Reading a nanobody interface on a VRR-NUC protein

The target is a VRR-NUC domain-containing protein from Oscillospiraceae, and the sequence here may be a single domain of it.

Target sequence: MGKYTPKRREDEEQAAVIAWADLQAAAWPALRNLYHVPNEGKRGRAAAGMAKAAGLRSGVPDLVLDFPAGAYHGLRIEMKVHPNRPTAAQRDWLHRLQDAGYLAAVCYSADAARTLITRYIHLKADERIQFAPECTRTGLPVLE

The binder is a 112-residue nanobody, numbered sequentially along its chain rather than by an antibody scheme.

Starting nanobody: EVQLVESGGGLVQAGGSLRLSCVASGITVSKNELAWYRQPPGNERDWVATIILAILNYADSVKGRFTVSRDNAKNTLYLQMNSLEPEDTATYYCWDKNNKIWGQGTLVTVSS

Predicted structure:
């Protein structure tokens, strides 16, 4: 049945993170800076060419928090649901963002993303998040 | 039934290392908020480290010397303790916050 496809479940998990952030923003104003970068959807050849010329990039992380915290310039999250994994373009974006001073991570659930975001917005000055070694084997945090 | 069983404690000289294990049943280690605590002789339990969804926090007194890790296939939480000091002497406990369950503890004695 189509309702259980990984992409559909990804979209649901992502939407849950956004809905949660909207509800929490009164208490935690930093969450007003959380948004999704829409780059999905089928386009005709001309519209796709115009979007690319205008700066659309494949693999940009799904969720962006434009709020500096701790030692980081911002937070970038790629949402996934098993059995899907980040594409090469997605991993490349996350590594480059990490090298540029952002916290860049892959989250396999809304719970993982909410937990990471909550910890992130409460970082003290110059603090970095410590991740379990088994979850950073590729150099990127992967949270389930 | 949730159960946590610690092991790996013992006597070690200052500067030495030990690895503690916490084998869990009734929960999945990767999904719960778990912590290490320690109770020095005659004192209250002190927080040592927490793991929640692979995010780690450490008490300042152990930061840089202690490392938490997991083996999800063995459903086991570890505490690697390096550069041990006599002040680290305590009974070490594994804690599952979700179910509010303690393990039985494992004694670590660090001699001068």
């Amino acid at each position: 049945m189509g309702k259980y496809t990984p992409k559909r479940r990804e979209d649901e998990e992502q939407a849950a993170v956004i809905a949660w952030a909207d509800l929490q923003a009164a208490a935690w104003p930093a969450l007003r800076n959380l948004y999704h970068v829409p780059n999905e959807g089928k386009r005709g050849r001309a519209a796709a060419g115009m979007a690319k010329a205008a700066g659309l990039r494949s693999g940009v992380p799904d969720l962006v928090l434009d709020f500096p915290a701790g030692a980081y310039h911002g937070l970038r999250i790629e949402m996934k649901v098993h059995p899907n994994r980040p594409t090469a373009a997605q991993r490349d974006w996350l590594h480059r963002l990490q090298d540029a001073g952002y916290l860049a991570a892959v989250c396999y659930s809304a719970d993982a993303a909410r937990t990471l975001i909550t910890r992130y917005i409460h970082l003290k000055a110059d603090e970095r998040i410590q991740f379990a070694p088994e979850c950073t084997r590729t150099g990127l945090p992967v949270l389930e | 039934e949730v159960q946590l069983v610690e092991s790996g404690g013992g006597l070690v000289q200052a500067g030495g290392s030990l690895r503690l294990s916490c084998v869990a049943s009734g929960i999945t280690v990767s999904k719960n908020e778990l912590a290490w605590y320690r109770q020095p002789p005659g004192n209250e339990r002190d927080w040592v480290a927490t793991i929640i969804l692979a995010i780690l926090n450490y008490a300042d007194s152990v930061k840089g010397r202690f490392t938490v890790s997991r083996d999800n296939a063995k459903n086991t939480l570890y505490l690697q303790m390096n550069s041990l000091e006599p002040e680290d002497t305590a009974t070490y406990y594994c804690w599952d916050k979700n179910n509010k369950i303690w393990g039985q503890g494992t004694l670590v004695t660090v001699s001068s």

The site lies toward the target's C-terminus. It includes a helical face carrying D111, A112, T115, L116 and R119, a loop from I129 to A132, a helical turn from P133 to C135, and L143 and E144 at the tail. The starting nanobody meets it mainly through CDR2, positions 52 to 58, while framework R70 forms a salt bridge with target E134.

All structures and binding effects described here are computed, not measured. Each step makes one swap in the reference, meaning the best design so far, and is compared with it.

Step 1. What does I55Q do? Prediction: binding is sharply reduced. Binder I55 sits against target T115, L116, R119, F131 and L143, a largely hydrophobic patch. With glutamine, the nanobody cannot be placed reliably, probably because a polar amide is costly to bury there.

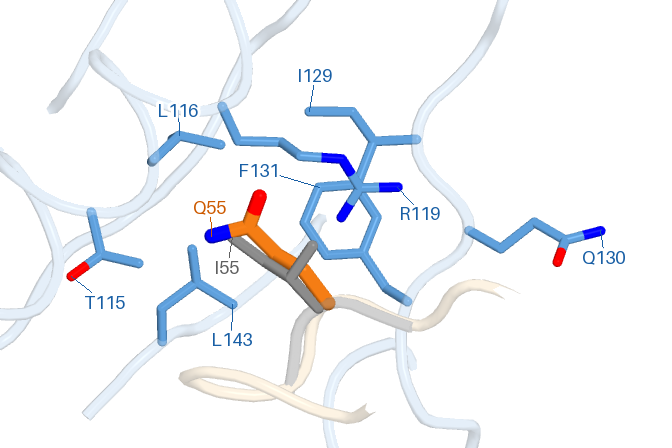
I55Q beside target T115, L116, R119, F131 and L143, with the old side chain gray, the new one orange and target residues blue. Each close-up shows one of several predicted models, with close polar atoms joined by dashes; a bond that most other predictions lack is treated as absent in the text.

Step 2. How does L56W fare? Prediction: it scores far below the reference. Binder L56 rests on target Q130, F131 and A132, and its backbone hydrogen-bonds to that of Q130. The tryptophan version has no dependable bound arrangement. Its large ring may not fit where the two backbones run so close.

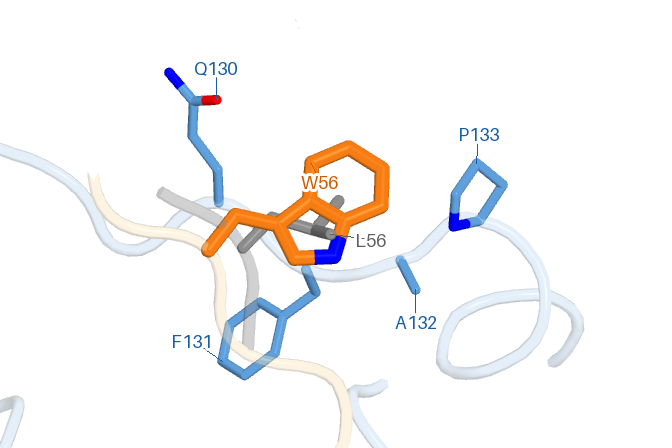
L56W with target Q130, F131, A132 and P133.

Step 3. What happens with A54M? Prediction: binding is reduced. Binder A54 makes another backbone-to-backbone hydrogen bond, to target A132, and touches C135. Methionine leaves the placement uncertain, which suggests limited room for a long side chain.

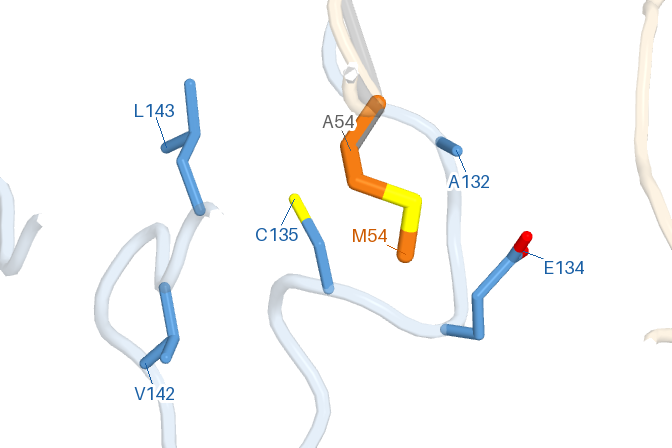
A54M near target A132, E134 and C135.

Step 4. What about I52V? Prediction: binding is essentially unchanged. Binder I52 leans on target T115, whereas valine, one carbon smaller, only grazes it. That contact seems to contribute little, and the starting design remains the reference.

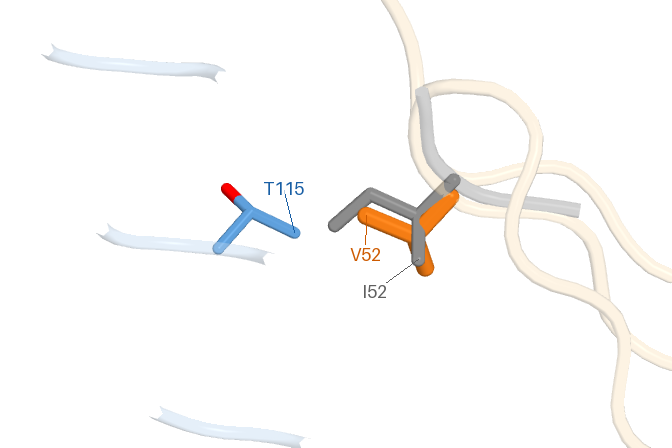
I52V next to target T115.

Step 5. Where does I55F land? Prediction: about level with the reference. Phenylalanine keeps isoleucine's partners in the hydrophobic patch and also reaches target I129. The patch appears to accept an aromatic ring, but the extra reach brings no clear gain, so I55 stays.

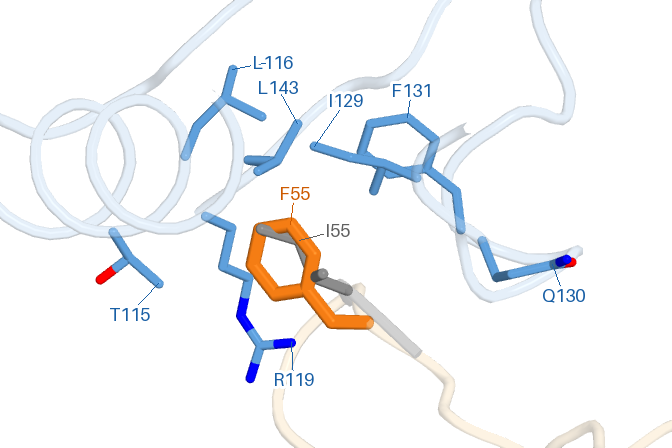
I55F among target T115, L116, R119, I129, F131 and L143.

Step 6. What is the effect of A54G? Prediction: binding is improved. Glycine gives up the contact with target C135 and keeps the backbone bond to A132. Removing the methyl group may relieve crowding, or let CDR2 adopt backbone angles that other residues find awkward. This design becomes the reference.

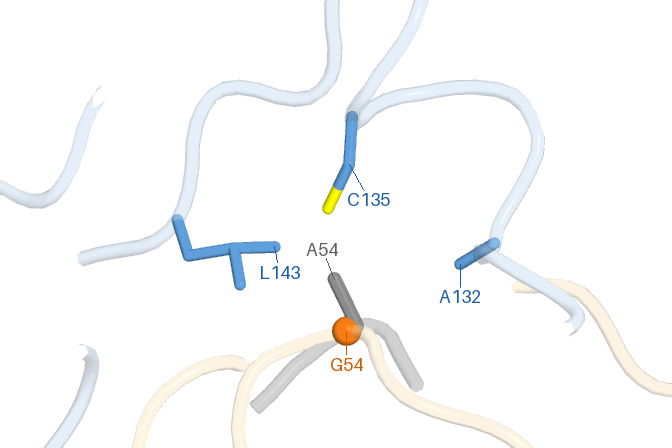
A54G with target A132, C135 and L143.

Step 7. How does L56D compare? Prediction: it falls far below the reference. Leucine's contacts along target Q130 to A132 give way to a complex that cannot be modelled with confidence. Aspartate probably pays to shed water from its charge here, and it is also poorly suited to an extended, strand-like backbone.

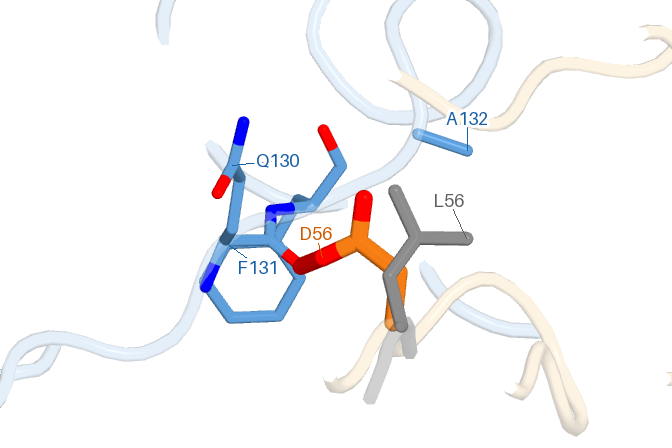
L56D alongside target Q130, F131 and A132.

Step 8. What does I55N do? Prediction: binding is greatly reduced. As with glutamine, no trustworthy placement emerges. Amides of different lengths give the same result, pointing to polarity as the likely problem near target L116, F131 and L143.

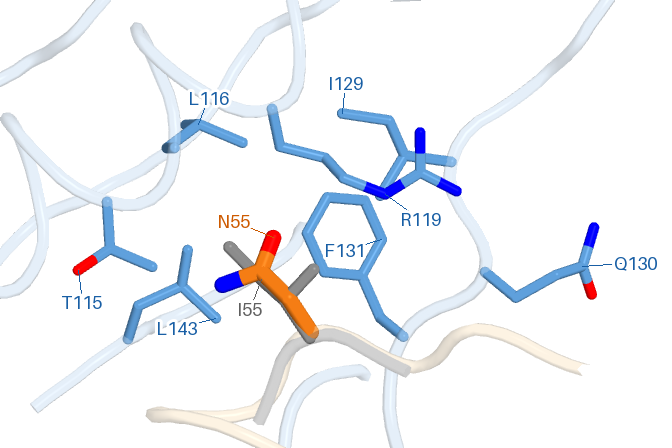
I55N facing target T115, L116, R119, F131 and L143.

Step 9. What comes of G54N? Prediction: it scores well below the reference, a large drop. Asparagine keeps the backbone bond to target A132 and adds side-chain contacts with A132 and C135. Elsewhere, binder S69 loses touch with target P133, and binder R70 no longer nestles against E134. The added bulk may lever the framework away from the helical turn.

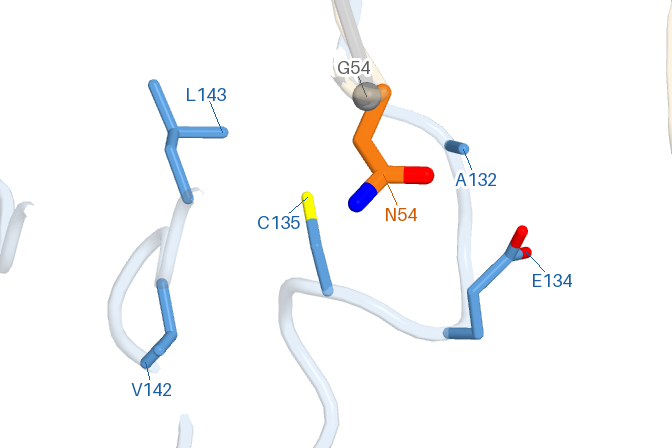
G54N near target A132, E134 and C135.

Step 10. How does I55T fare? Prediction: binding is reduced. Threonine hydrogen-bonds to target R119, as the backbone of binder L56 now does too. It touches R119, I129 and F131 but loses isoleucine's contacts with T115, L116 and L143. The new hydrogen bonds apparently fail to repay the lost hydrophobic coverage.

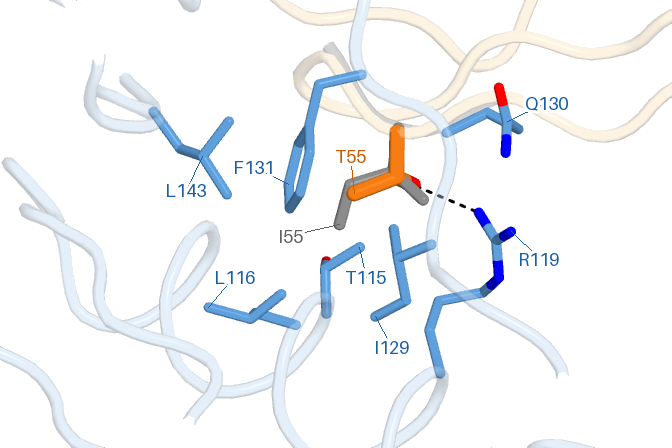
I55T with target T115, L116, R119, I129, F131 and L143.

Step 11. What happens with L56G? Prediction: binding is about the same. Leucine's side-chain contacts with target Q130, F131 and A132 disappear, and binder R70 stops resting on E134, but the backbone bond to Q130 survives. This suggests the backbone does much of the work at position 56. The reference keeps L56.

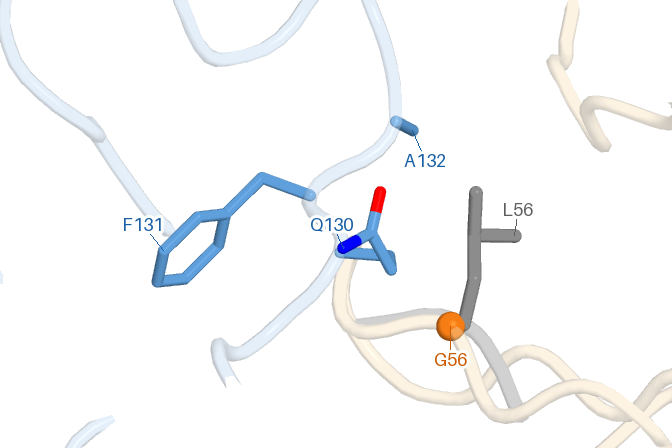
L56G beside target Q130, F131 and A132.

Step 12. Where does G54S land? Prediction: below the reference. Serine holds the backbone bond to target A132 and restores contact with C135, while binder S69 loses its contact with P133. Alanine, asparagine and serine all touch C135 and all score below glycine, so even a small side chain seems to be a burden.

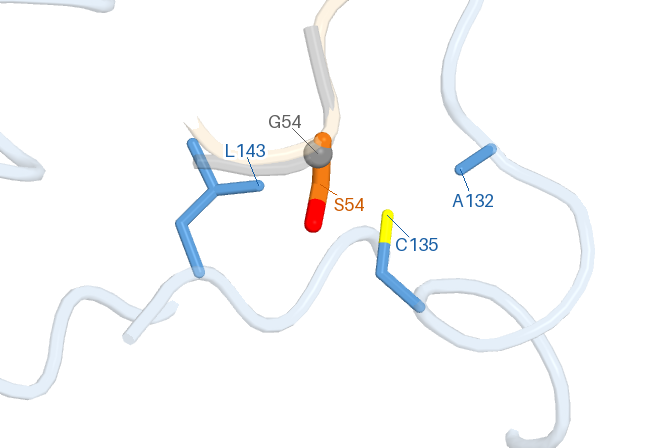
G54S with target A132, C135 and L143.

Step 13. What is the effect of L53Y? Prediction: binding is improved. In the current reference, binder L53 touches only target D111. Tyrosine hydrogen-bonds to D111 and lies across D111, A112, T115, L143 and E144. Either the broader coverage or the hydrogen bond could account for the gain. Y53 joins G54 in the reference.

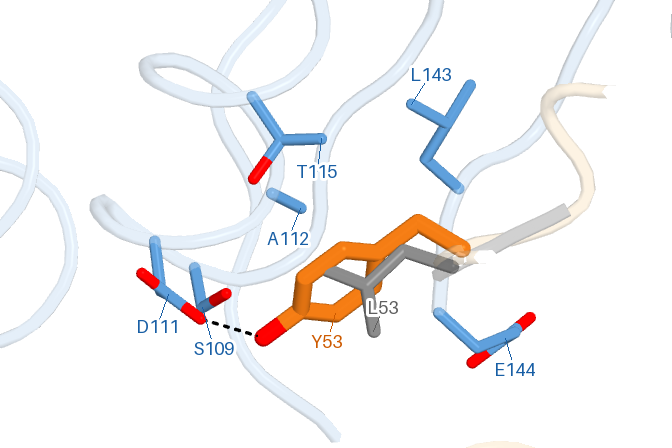
L53Y among target D111, A112, T115, L143 and E144.

Step 14. How does Y53M compare? Prediction: binding is effectively unchanged. Methionine retains contact with target D111, A112 and T115 but gives up the hydrogen bond and the reach to L143 and E144. Tyrosine's advantage over leucine therefore probably comes from covering the helix around A112 and T115, which methionine also does. Y53 stays.

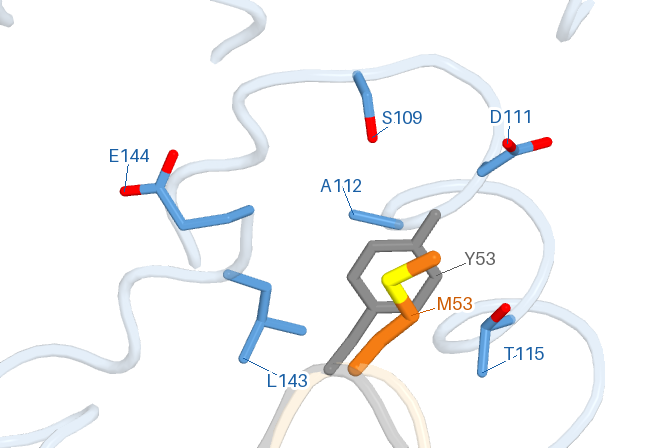
Y53M with target D111, A112, T115, L143 and E144.

Step 15. What does L56V do? Prediction: it scores above the reference. Valine keeps the backbone bond to target Q130, and its side chain touches only A132. Binder T67 gains contact with target P133, while binder I55 and R70 stop pressing on R119 and E134, respectively. These contacts alone do not explain the gain, though valine's preference for an extended backbone may help. V56 is kept.

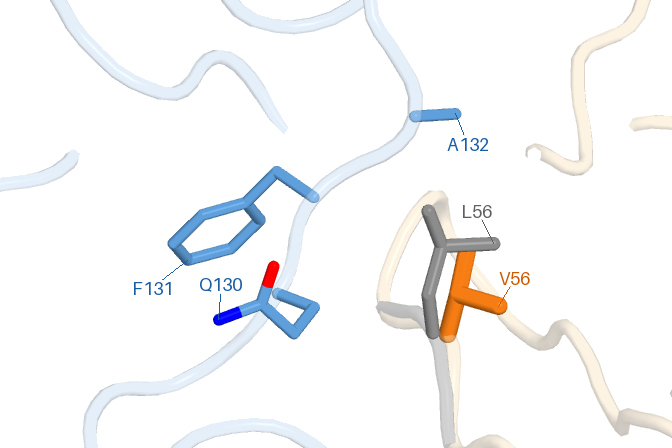
L56V alongside target Q130, F131 and A132.

The best design overall is L53Y/A54G/L56V, with predicted binding greatly improved over the start and a confidently modelled interface.

Final nanobody: EVQLVESGGGLVQAGGSLRLSCVASGITVSKNELAWYRQPPGNERDWVATIIYGIVNYADSVKGRFTVSRDNAKNTLYLQMNSLEPEDTATYYCWDKNNKIWGQGTLVTVSS

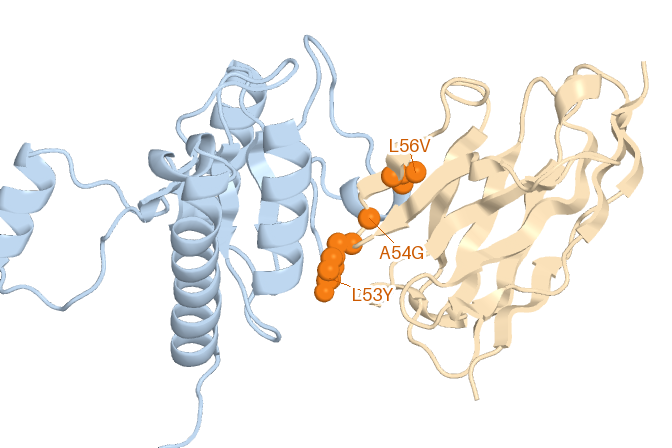
The whole final complex, with the target pale blue, the binder pale orange and side chains that differ from the start as orange spheres.

What does this target want from a binder? The predictions favor a CDR2 that pairs its backbone with the target's loop, binder 54 to A132 and binder 56 to Q130. Position 54 does best as glycine, with every side chain tried scoring lower. Position 56 favors compact valine, tolerates leucine or glycine, and fares badly with bulky tryptophan or charged aspartate.

Position 55 appears to be the hydrophobic anchor. It favors isoleucine or phenylalanine against target T115, L116, F131 and L143, while threonine and especially the amides are swaps to avoid. Position 53 favors tyrosine or methionine lying along target D111, A112 and T115, and the hydrogen bond to D111, absent from the final model, seems optional. Position 52 accepts isoleucine or valine.

Around this core, the final model has hydrogen bonds from binder N57 to target R119 and from binder K31, in CDR1, to the backbone of E144. Binder Y58 rests on Q130, T67 meets P133, and R70 keeps its salt bridge with E134. No swap tests these binder positions, so their individual worth is unknown.